Side-chain preferences of a minibinder modelled against VirK

The starting design is a 92-residue minibinder that lies across the β-strands of its target, the VirK protein of Enterobacterales.

Starting design: DEDDEVDWPEMDEAIQEAVEFLEDYALALGNDPTTLARLARFVERDYGFDEAFALMSKRQLRRVKRRLLERTSNPTLREIFAELMEERIAAA

Target: MFFAKRFFKENRMSSFFGMKKVVFTALLCSLSHYSFAYPLNTLSDVKRELDKGERLNLTIDLTQCANPDTGATGTMKGGLVINAYLIRPDGSLAFADTRQTVTNENKPVAQILRYRSKDEYTITFSMRLFSLPDWQPTGNAAQYDCTINKAIKFYSHD

Co-folded model of the target and the binder:
């Protein structure tokens, strides 16, 4: 019953207020005279290229990302061509990838890789495993915050 | 609504998170209704919706359904959510 408590006012259930984080958005100083940077530097640059219909490649290095709760880094490096994506009403970017494989114990699993923008400079990467065919969660979920143009880099073709 | 026992700001936040999860999943796997329906049931349990819905009136559940459909653009997910919520409303 502890999940139900988050949805009811304290008169019937205690609620837990998580810490409200005041996100200080770093204001980019645009005094530089440099022409366009490659790879792309910000979420706005990424969205602009996608809006033009450009196909973007990305690379991600989880050793340079950080789990927002523990600070731990990951160990994988990878790449992806963005095929399908969403721009949500709040302006956030989302895209995903999936892989189906078999564990060392010969159990089929699906791995879901989610990429969501957190702010102008940060992509949240998360991974979940599900046993097949019943789609039950298995293993540990993993989540990492990755800085654009450091841990995760987006490349336009021209 | 001060008289409503449901914390609607918290519920709306959870609905938004659940919809985004399932929409992101559909981006990866496409729109197989059977797979998405199974995942919707998982999300219902994982986010605590199943326990919360058991404590809600039909009127409150209809409000949840409306809020859920307003936030969901994927047509397959909209159908799945409508069916799921009608099951919960019928059981209330």
């Amino acid at each position: 019953m502890f999940f139900a408590k988050r949805f009811f006012k304290e008169n019937r259930m205690s609620s837990f207020f998580g810490m409200k984080k005041v996100v200080f958005t770093a204001l980019l100083c645009s005094l530089s005279h440099y022409s366009f940077a490659y790879p792309l530097n910000t979420l706005s640059d990424v969205k602009r290229e996608l809006d033009k219909g450009e196909r973007l490649n990305l690379t991600i290095d989880l050793t340079q990302c950080a789990n927002p709760d523990t600070g731990a880094t990951g160990t994988m490096k990878g790449g992806l061509v963005i095929n399908a994506y969403l721009i949500r009403p709040d302006g956030s970017l989302a895209f995903a990838d999936t892989r189906q494989t078999v564990t060392n114990e010969n159990k089929p699993v699906a791995q879901i890789l989610r990429y969501r923008s957190k702010d102008e400079y940060t992509i949240t990467f998360s991974m979940r495993l599900f046993s097949l065919p019943d789609w039950q969660p298995t293993g540990n979920a993993a989540q990492y915050d990755c800085t654009i143009n450091k841990a995760i880099k987006f490349y336009s073709h021209d | 609504d001060e008289d409503d026992e449901v914390d609607w700001p918290e519920m709306d936040e959870a609905i938004q998170e659940a919809v985004e999860f399932l929409e992101d999943y559909a981006l990866a796997l496409g729109n197989d209704p059977t797979t998405l329906a199974r995942l919707a049931r998982f999300v219902e349990r994982d986010y605590g919706f199943d326990e919360a819905f058991a404590l809600m009136s039909k009127r409150q559940l209809r409000r949840v359904k409306r809020r859920l459909l307003e936030r969901t653009s994927n047509p397959t997910l909209r159908e799945i959510f409508a069916e799921l919520m009608e099951e919960r409303i019928a059981a209330a």

Binder helix 1 presents E20, E23 and D24 to a basic patch formed by target R88 and R114, while its residues 25 and 27–29 meet a largely nonpolar surface. Helix 2 rests against target F130, P133, W135 and P137. All structures here are predicted, and every binding outcome is inferred from them without measurement. Each variant is made from, and compared with, the best design so far, called the incumbent.

1. E5Q+E20F reduces predicted binding. Binder E20 forms a salt bridge and a backbone hydrogen bond with target R88, whereas E5, in a binder loop, has no lasting partner. The variant cannot be placed reliably on VirK. Loss of the charge pair is a plausible cause, but the mutations are not tested separately.

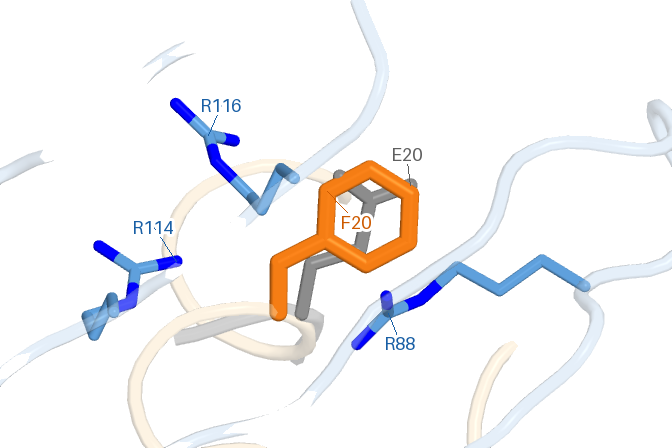
E20F beside target R88, R114 and R116, with the old side chain gray, the new one orange and target residues blue. Each close-up shows one of several predicted models, with close polar atoms joined by dashes; a bond that most other predictions lack is treated as absent in the text.

2. Y25P is predicted to be strongly deleterious. The tyrosine leans on target I112, and with proline no convincing complex emerges. Proline removes the aromatic ring and the backbone amide hydrogen, so it probably disturbs helix 1 as well as the local contact.

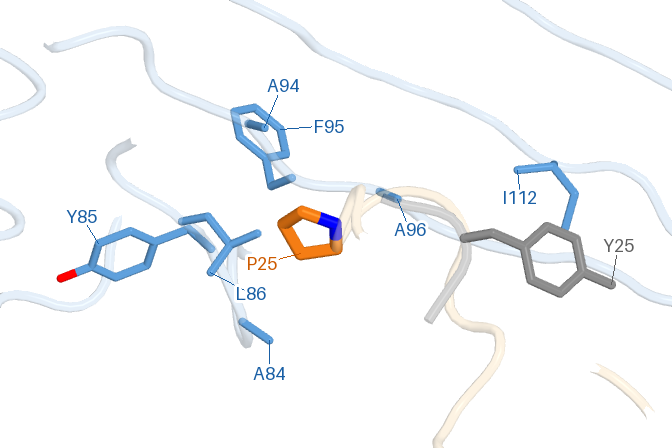
Y25P laid onto the earlier pose, near target L86, F95 and I112.

3. R38K improves predicted binding and becomes the incumbent. Like the arginine, this helix 2 lysine donates a hydrogen bond to the backbone of target P133, but it also lies against target D134 and W135. Its slimmer tip may let it settle closer while keeping the positive charge.

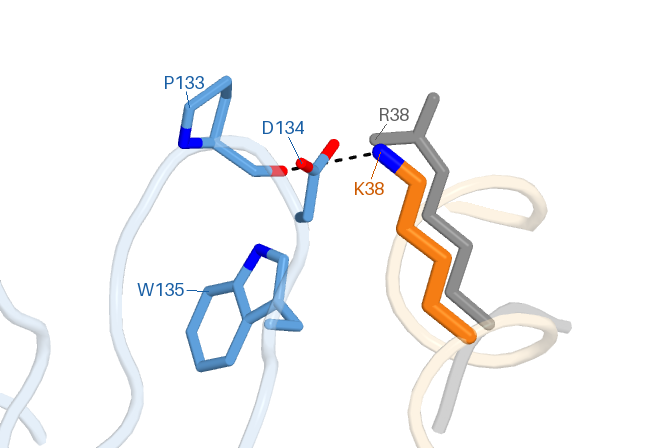
R38K with target P133, D134 and W135.

4. E23D scores below the incumbent. Aspartate retains the salt bridge to target R88 and touches target L86, but binder K38 loses its contact with target D134. The shorter acid may reach its partner only through a less favorable seating of the binder.

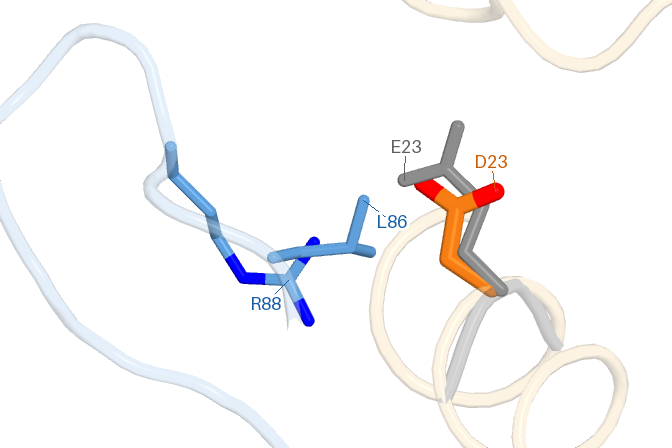
E23D with target L86 and R88.

5. Y25L+L29I is a better predicted binder, and both mutations are carried forward. Binder Y25 touches target I112 and F130 in the incumbent, and leucine keeps only I112. Binder I29 stays against target T98 and W135 but gives up I112. These losses do not explain the gain, and this comparison cannot credit either mutation alone.

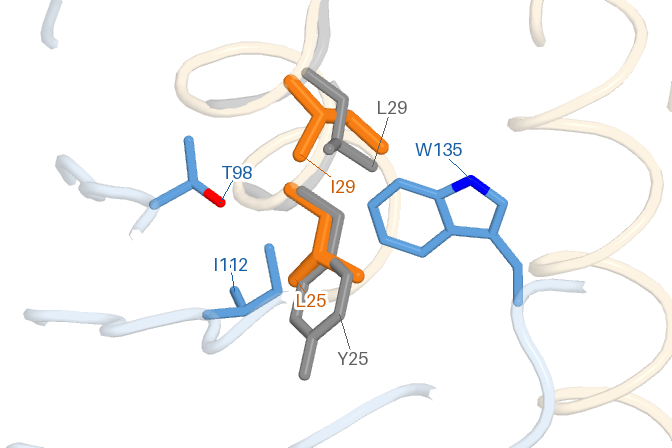
Y25L+L29I near target T98, I112 and W135, with the old binder laid onto the new pose.

6. T35I leaves predicted binding essentially unchanged and is not retained. Either side chain at this helix 2 position rests on target W135, although binder L39 loses its own contact with that ring in the variant. Threonine and isoleucine are both β-branched, which suggests that shape matters more here than the hydroxyl.

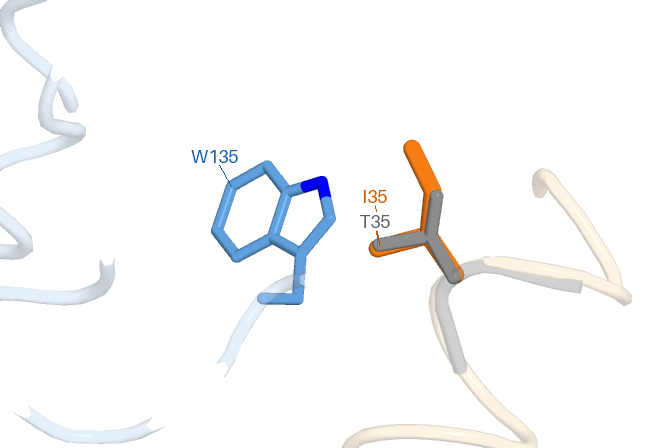
T35I beside target W135.

7. D24M sharply reduces predicted binding. From helix 1, the aspartate forms salt bridges with target R88 and R114, while the methionine variant has no dependable binding mode. An uncharged side chain cannot compensate these arginines, so the mutation probably removes an electrostatic anchor.

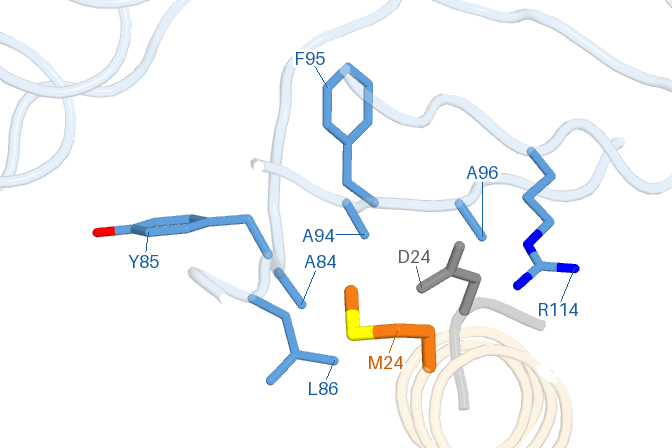
D24M among target L86, A94, F95 and R114.

8. E5K+T35F scores far below the incumbent. Binder position 5 has no stable partner before or after. At position 35, phenylalanine loses the threonine's contact with target W135, and binder K38 parts from both W135 and the target P133 backbone. The bulky ring may dislodge helix 2, though this pairing cannot exclude an effect of the charge reversal.

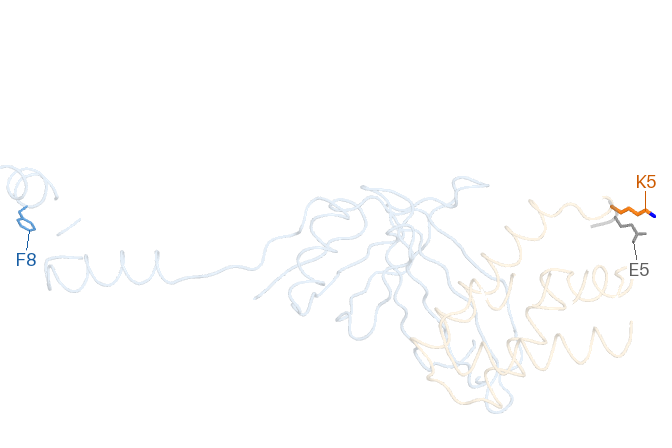
E5K with target F8.

9. A28D is a much poorer predicted binder. The helix 1 alanine fits against target A96 and D97. Aspartate keeps these neighbors and adds hydrogen bonds to target T98, but places its negative charge beside that of D97, while binder I29 loses target W135. Repulsion and the cost of accommodating a larger, charged group probably outweigh the new bonds.

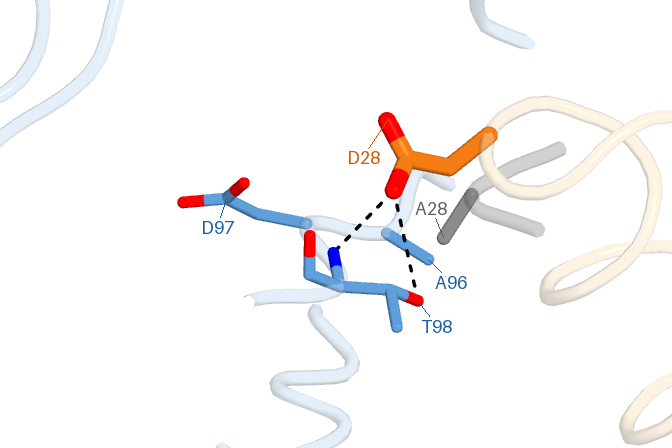
A28D with target A96, D97 and T98.

10. E51S is predicted to be neutral, and the incumbent stands. Neither glutamate nor serine at this helix 3 position engages VirK consistently, which may be why removing the charge matters little.

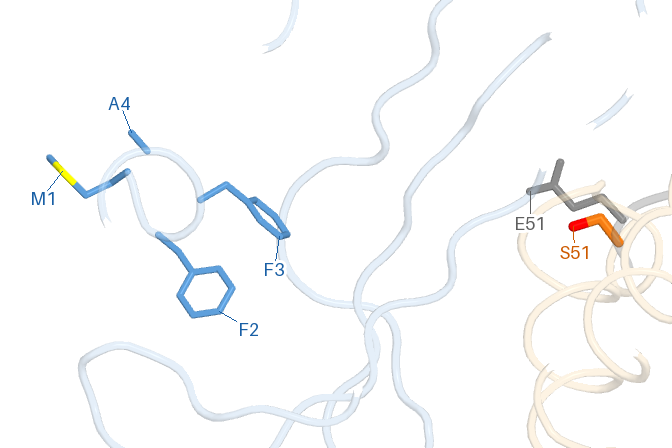
E51S with target M1, F2, F3 and A4.

11. D3Q+V6I scores about level with the incumbent and is set aside. Both positions lie in the binder's N-terminal loop and make no persistent target contact in either form. Removing an acid and enlarging a nonpolar side chain thus seem to leave the interface undisturbed.

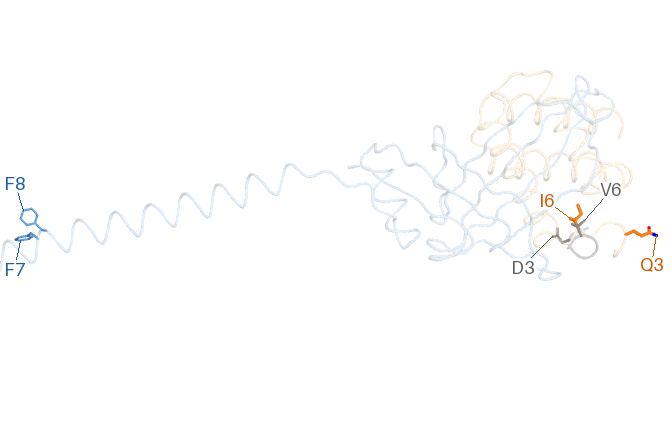
D3Q+V6I with target F7 and F8.

12. With F49M, predicted binding is effectively unchanged, so phenylalanine stays. Neither the aromatic ring nor the flexible methionine holds a contact with VirK from this helix 3 site, consistent with a minor role in this background.

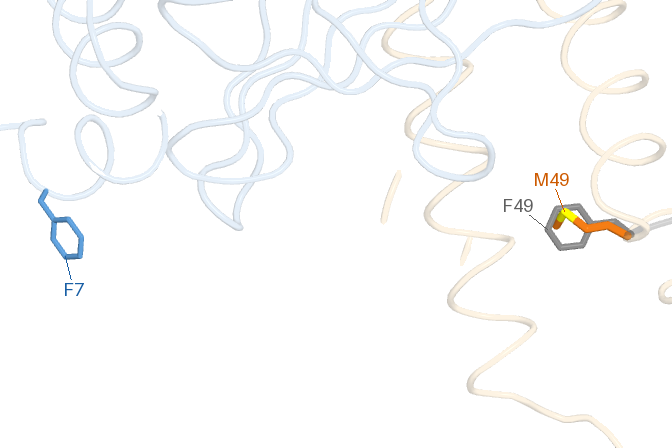
F49M with target F7.

13. E5R is neutral in the prediction and is not kept. Arginine, like glutamate, finds no regular target partner from the binder loop. Tolerance of this charge reversal points to T35F as the likelier liability in variant 8, although arginine is an imperfect proxy for lysine.

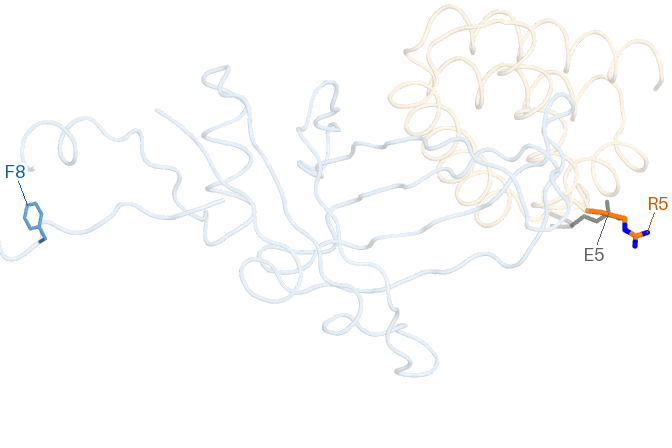
E5R with target F8.

14. A28W greatly reduces predicted binding. Alanine sits against the target strand at A96 and D97, whereas the tryptophan variant has no well-defined placement. The indole is probably too large, and together with A28D this suggests a site that needs a small, uncharged residue.

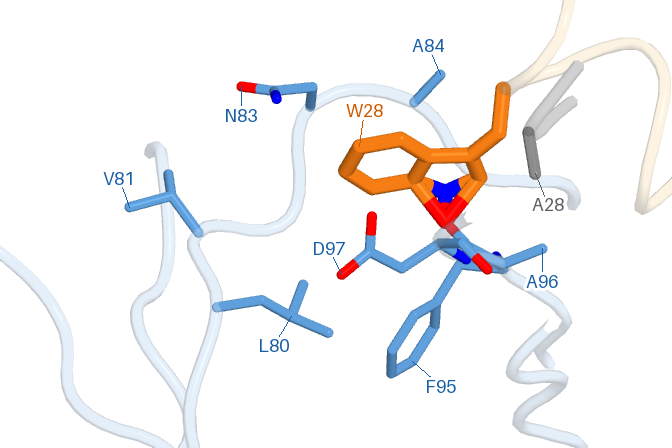
A28W among target A84, F95, A96 and D97.

15. D4L+D24P is a poorer predicted binder. Proline exchanges the salt bridges to target R88 and R114 for nonpolar contact with target L86, A94 and F95. In the binder loop, L4 meets target F8 and E5 pairs with target K9, but binder F21, L27 and A28 lose target R128, Y85 and D97, respectively. The new contacts may explain why the penalty is milder than for D24M, although the separate contributions are unresolved.

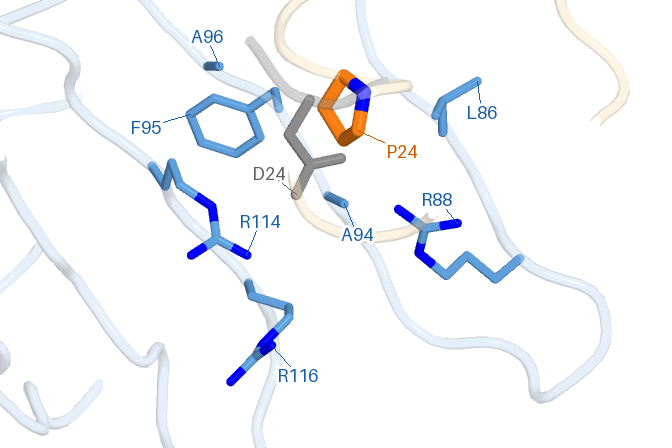
D24P among target L86, R88, A94, F95 and R114.

16. F21L is predicted to be beneficial and is carried forward. Phenylalanine on helix 1 contacts target R114 and R128, while leucine keeps only R114. Binder A28 shifts from target A96 and D97 to I112, and binder E20 loses its salt bridge to target R88. The smaller side chain may ease the seating of the helix, but the contacts offer no clear explanation.

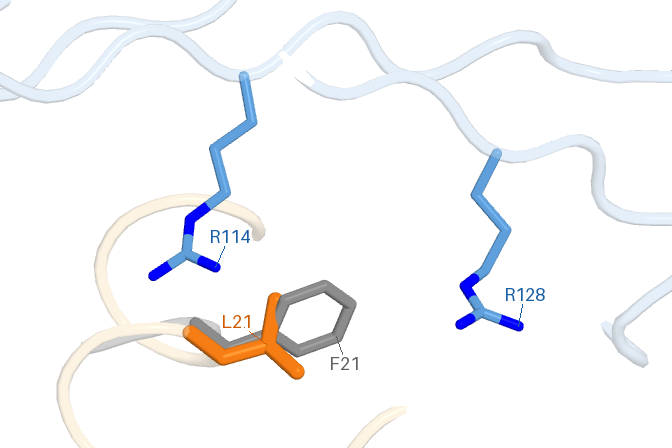
F21L with target R114 and R128.

17. L25Y scores above the incumbent and replaces it. The restored tyrosine keeps target I112 and reaches target F130, while binder A28 regains target A96 and D97. An aromatic ring appears to span this hydrophobic patch better than leucine. L29I may therefore have supplied the gain in variant 5, although F21L has since changed the surroundings.

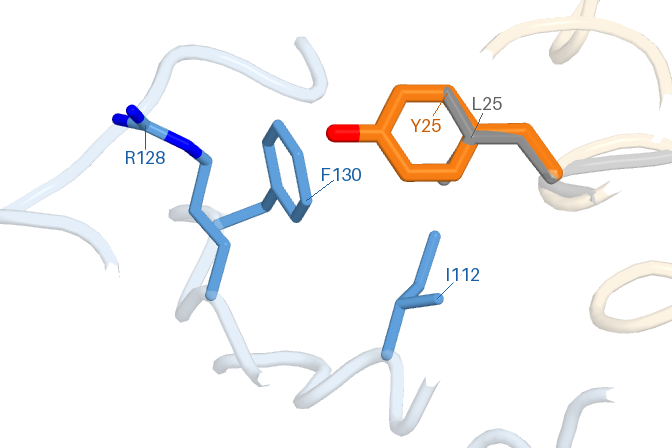
L25Y near target I112, R128 and F130, with the old binder laid onto the new pose.

The best design of the series is variant 17, which differs from the start by F21L+L29I+R38K and is a far better predicted binder.

Final design: DEDDEVDWPEMDEAIQEAVELLEDYALAIGNDPTTLAKLARFVERDYGFDEAFALMSKRQLRRVKRRLLERTSNPTLREIFAELMEERIAAA

Its interface is modelled with confidence. Beyond the contacts on the strands, the binder's N-terminal loop, the beginning of helix 1 and helix 3 gather around target R6, F7, F8 and K9.

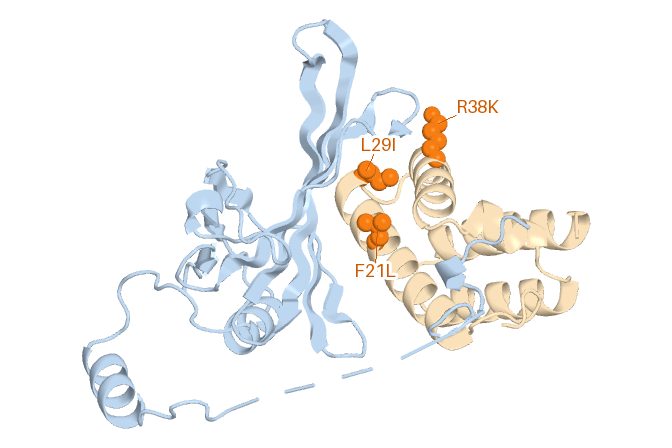
The final complex, with the target pale blue, the binder pale orange and the side chains that differ from the start as orange spheres.

Against VirK, the predictions favor acidic residues facing target R88 and R114, particularly aspartate at binder position 24 and the longer glutamate at 23. The case for binder E20 is less certain, since it changes only in a pair and its salt bridge is absent from the final model. Along the rest of helix 1, they favor leucine at 21, tyrosine at 25 across target I112 and F130, a small alanine at 28, and probably isoleucine at 29. Binder L27 covers target A84, Y85, L86 and F95, but is never varied.

On helix 2, the preference is for lysine at 38 and a compact, β-branched residue at 35, both beside target W135, with the untested binder L39 and F42 covering target F130. The mutations tried at binder positions 3, 6, 49 and 51, like E5R, make little difference. The predictions argue against proline within helix 1, loss of the acid at 24, bulk or negative charge at 28, and probably a large aromatic ring at 35.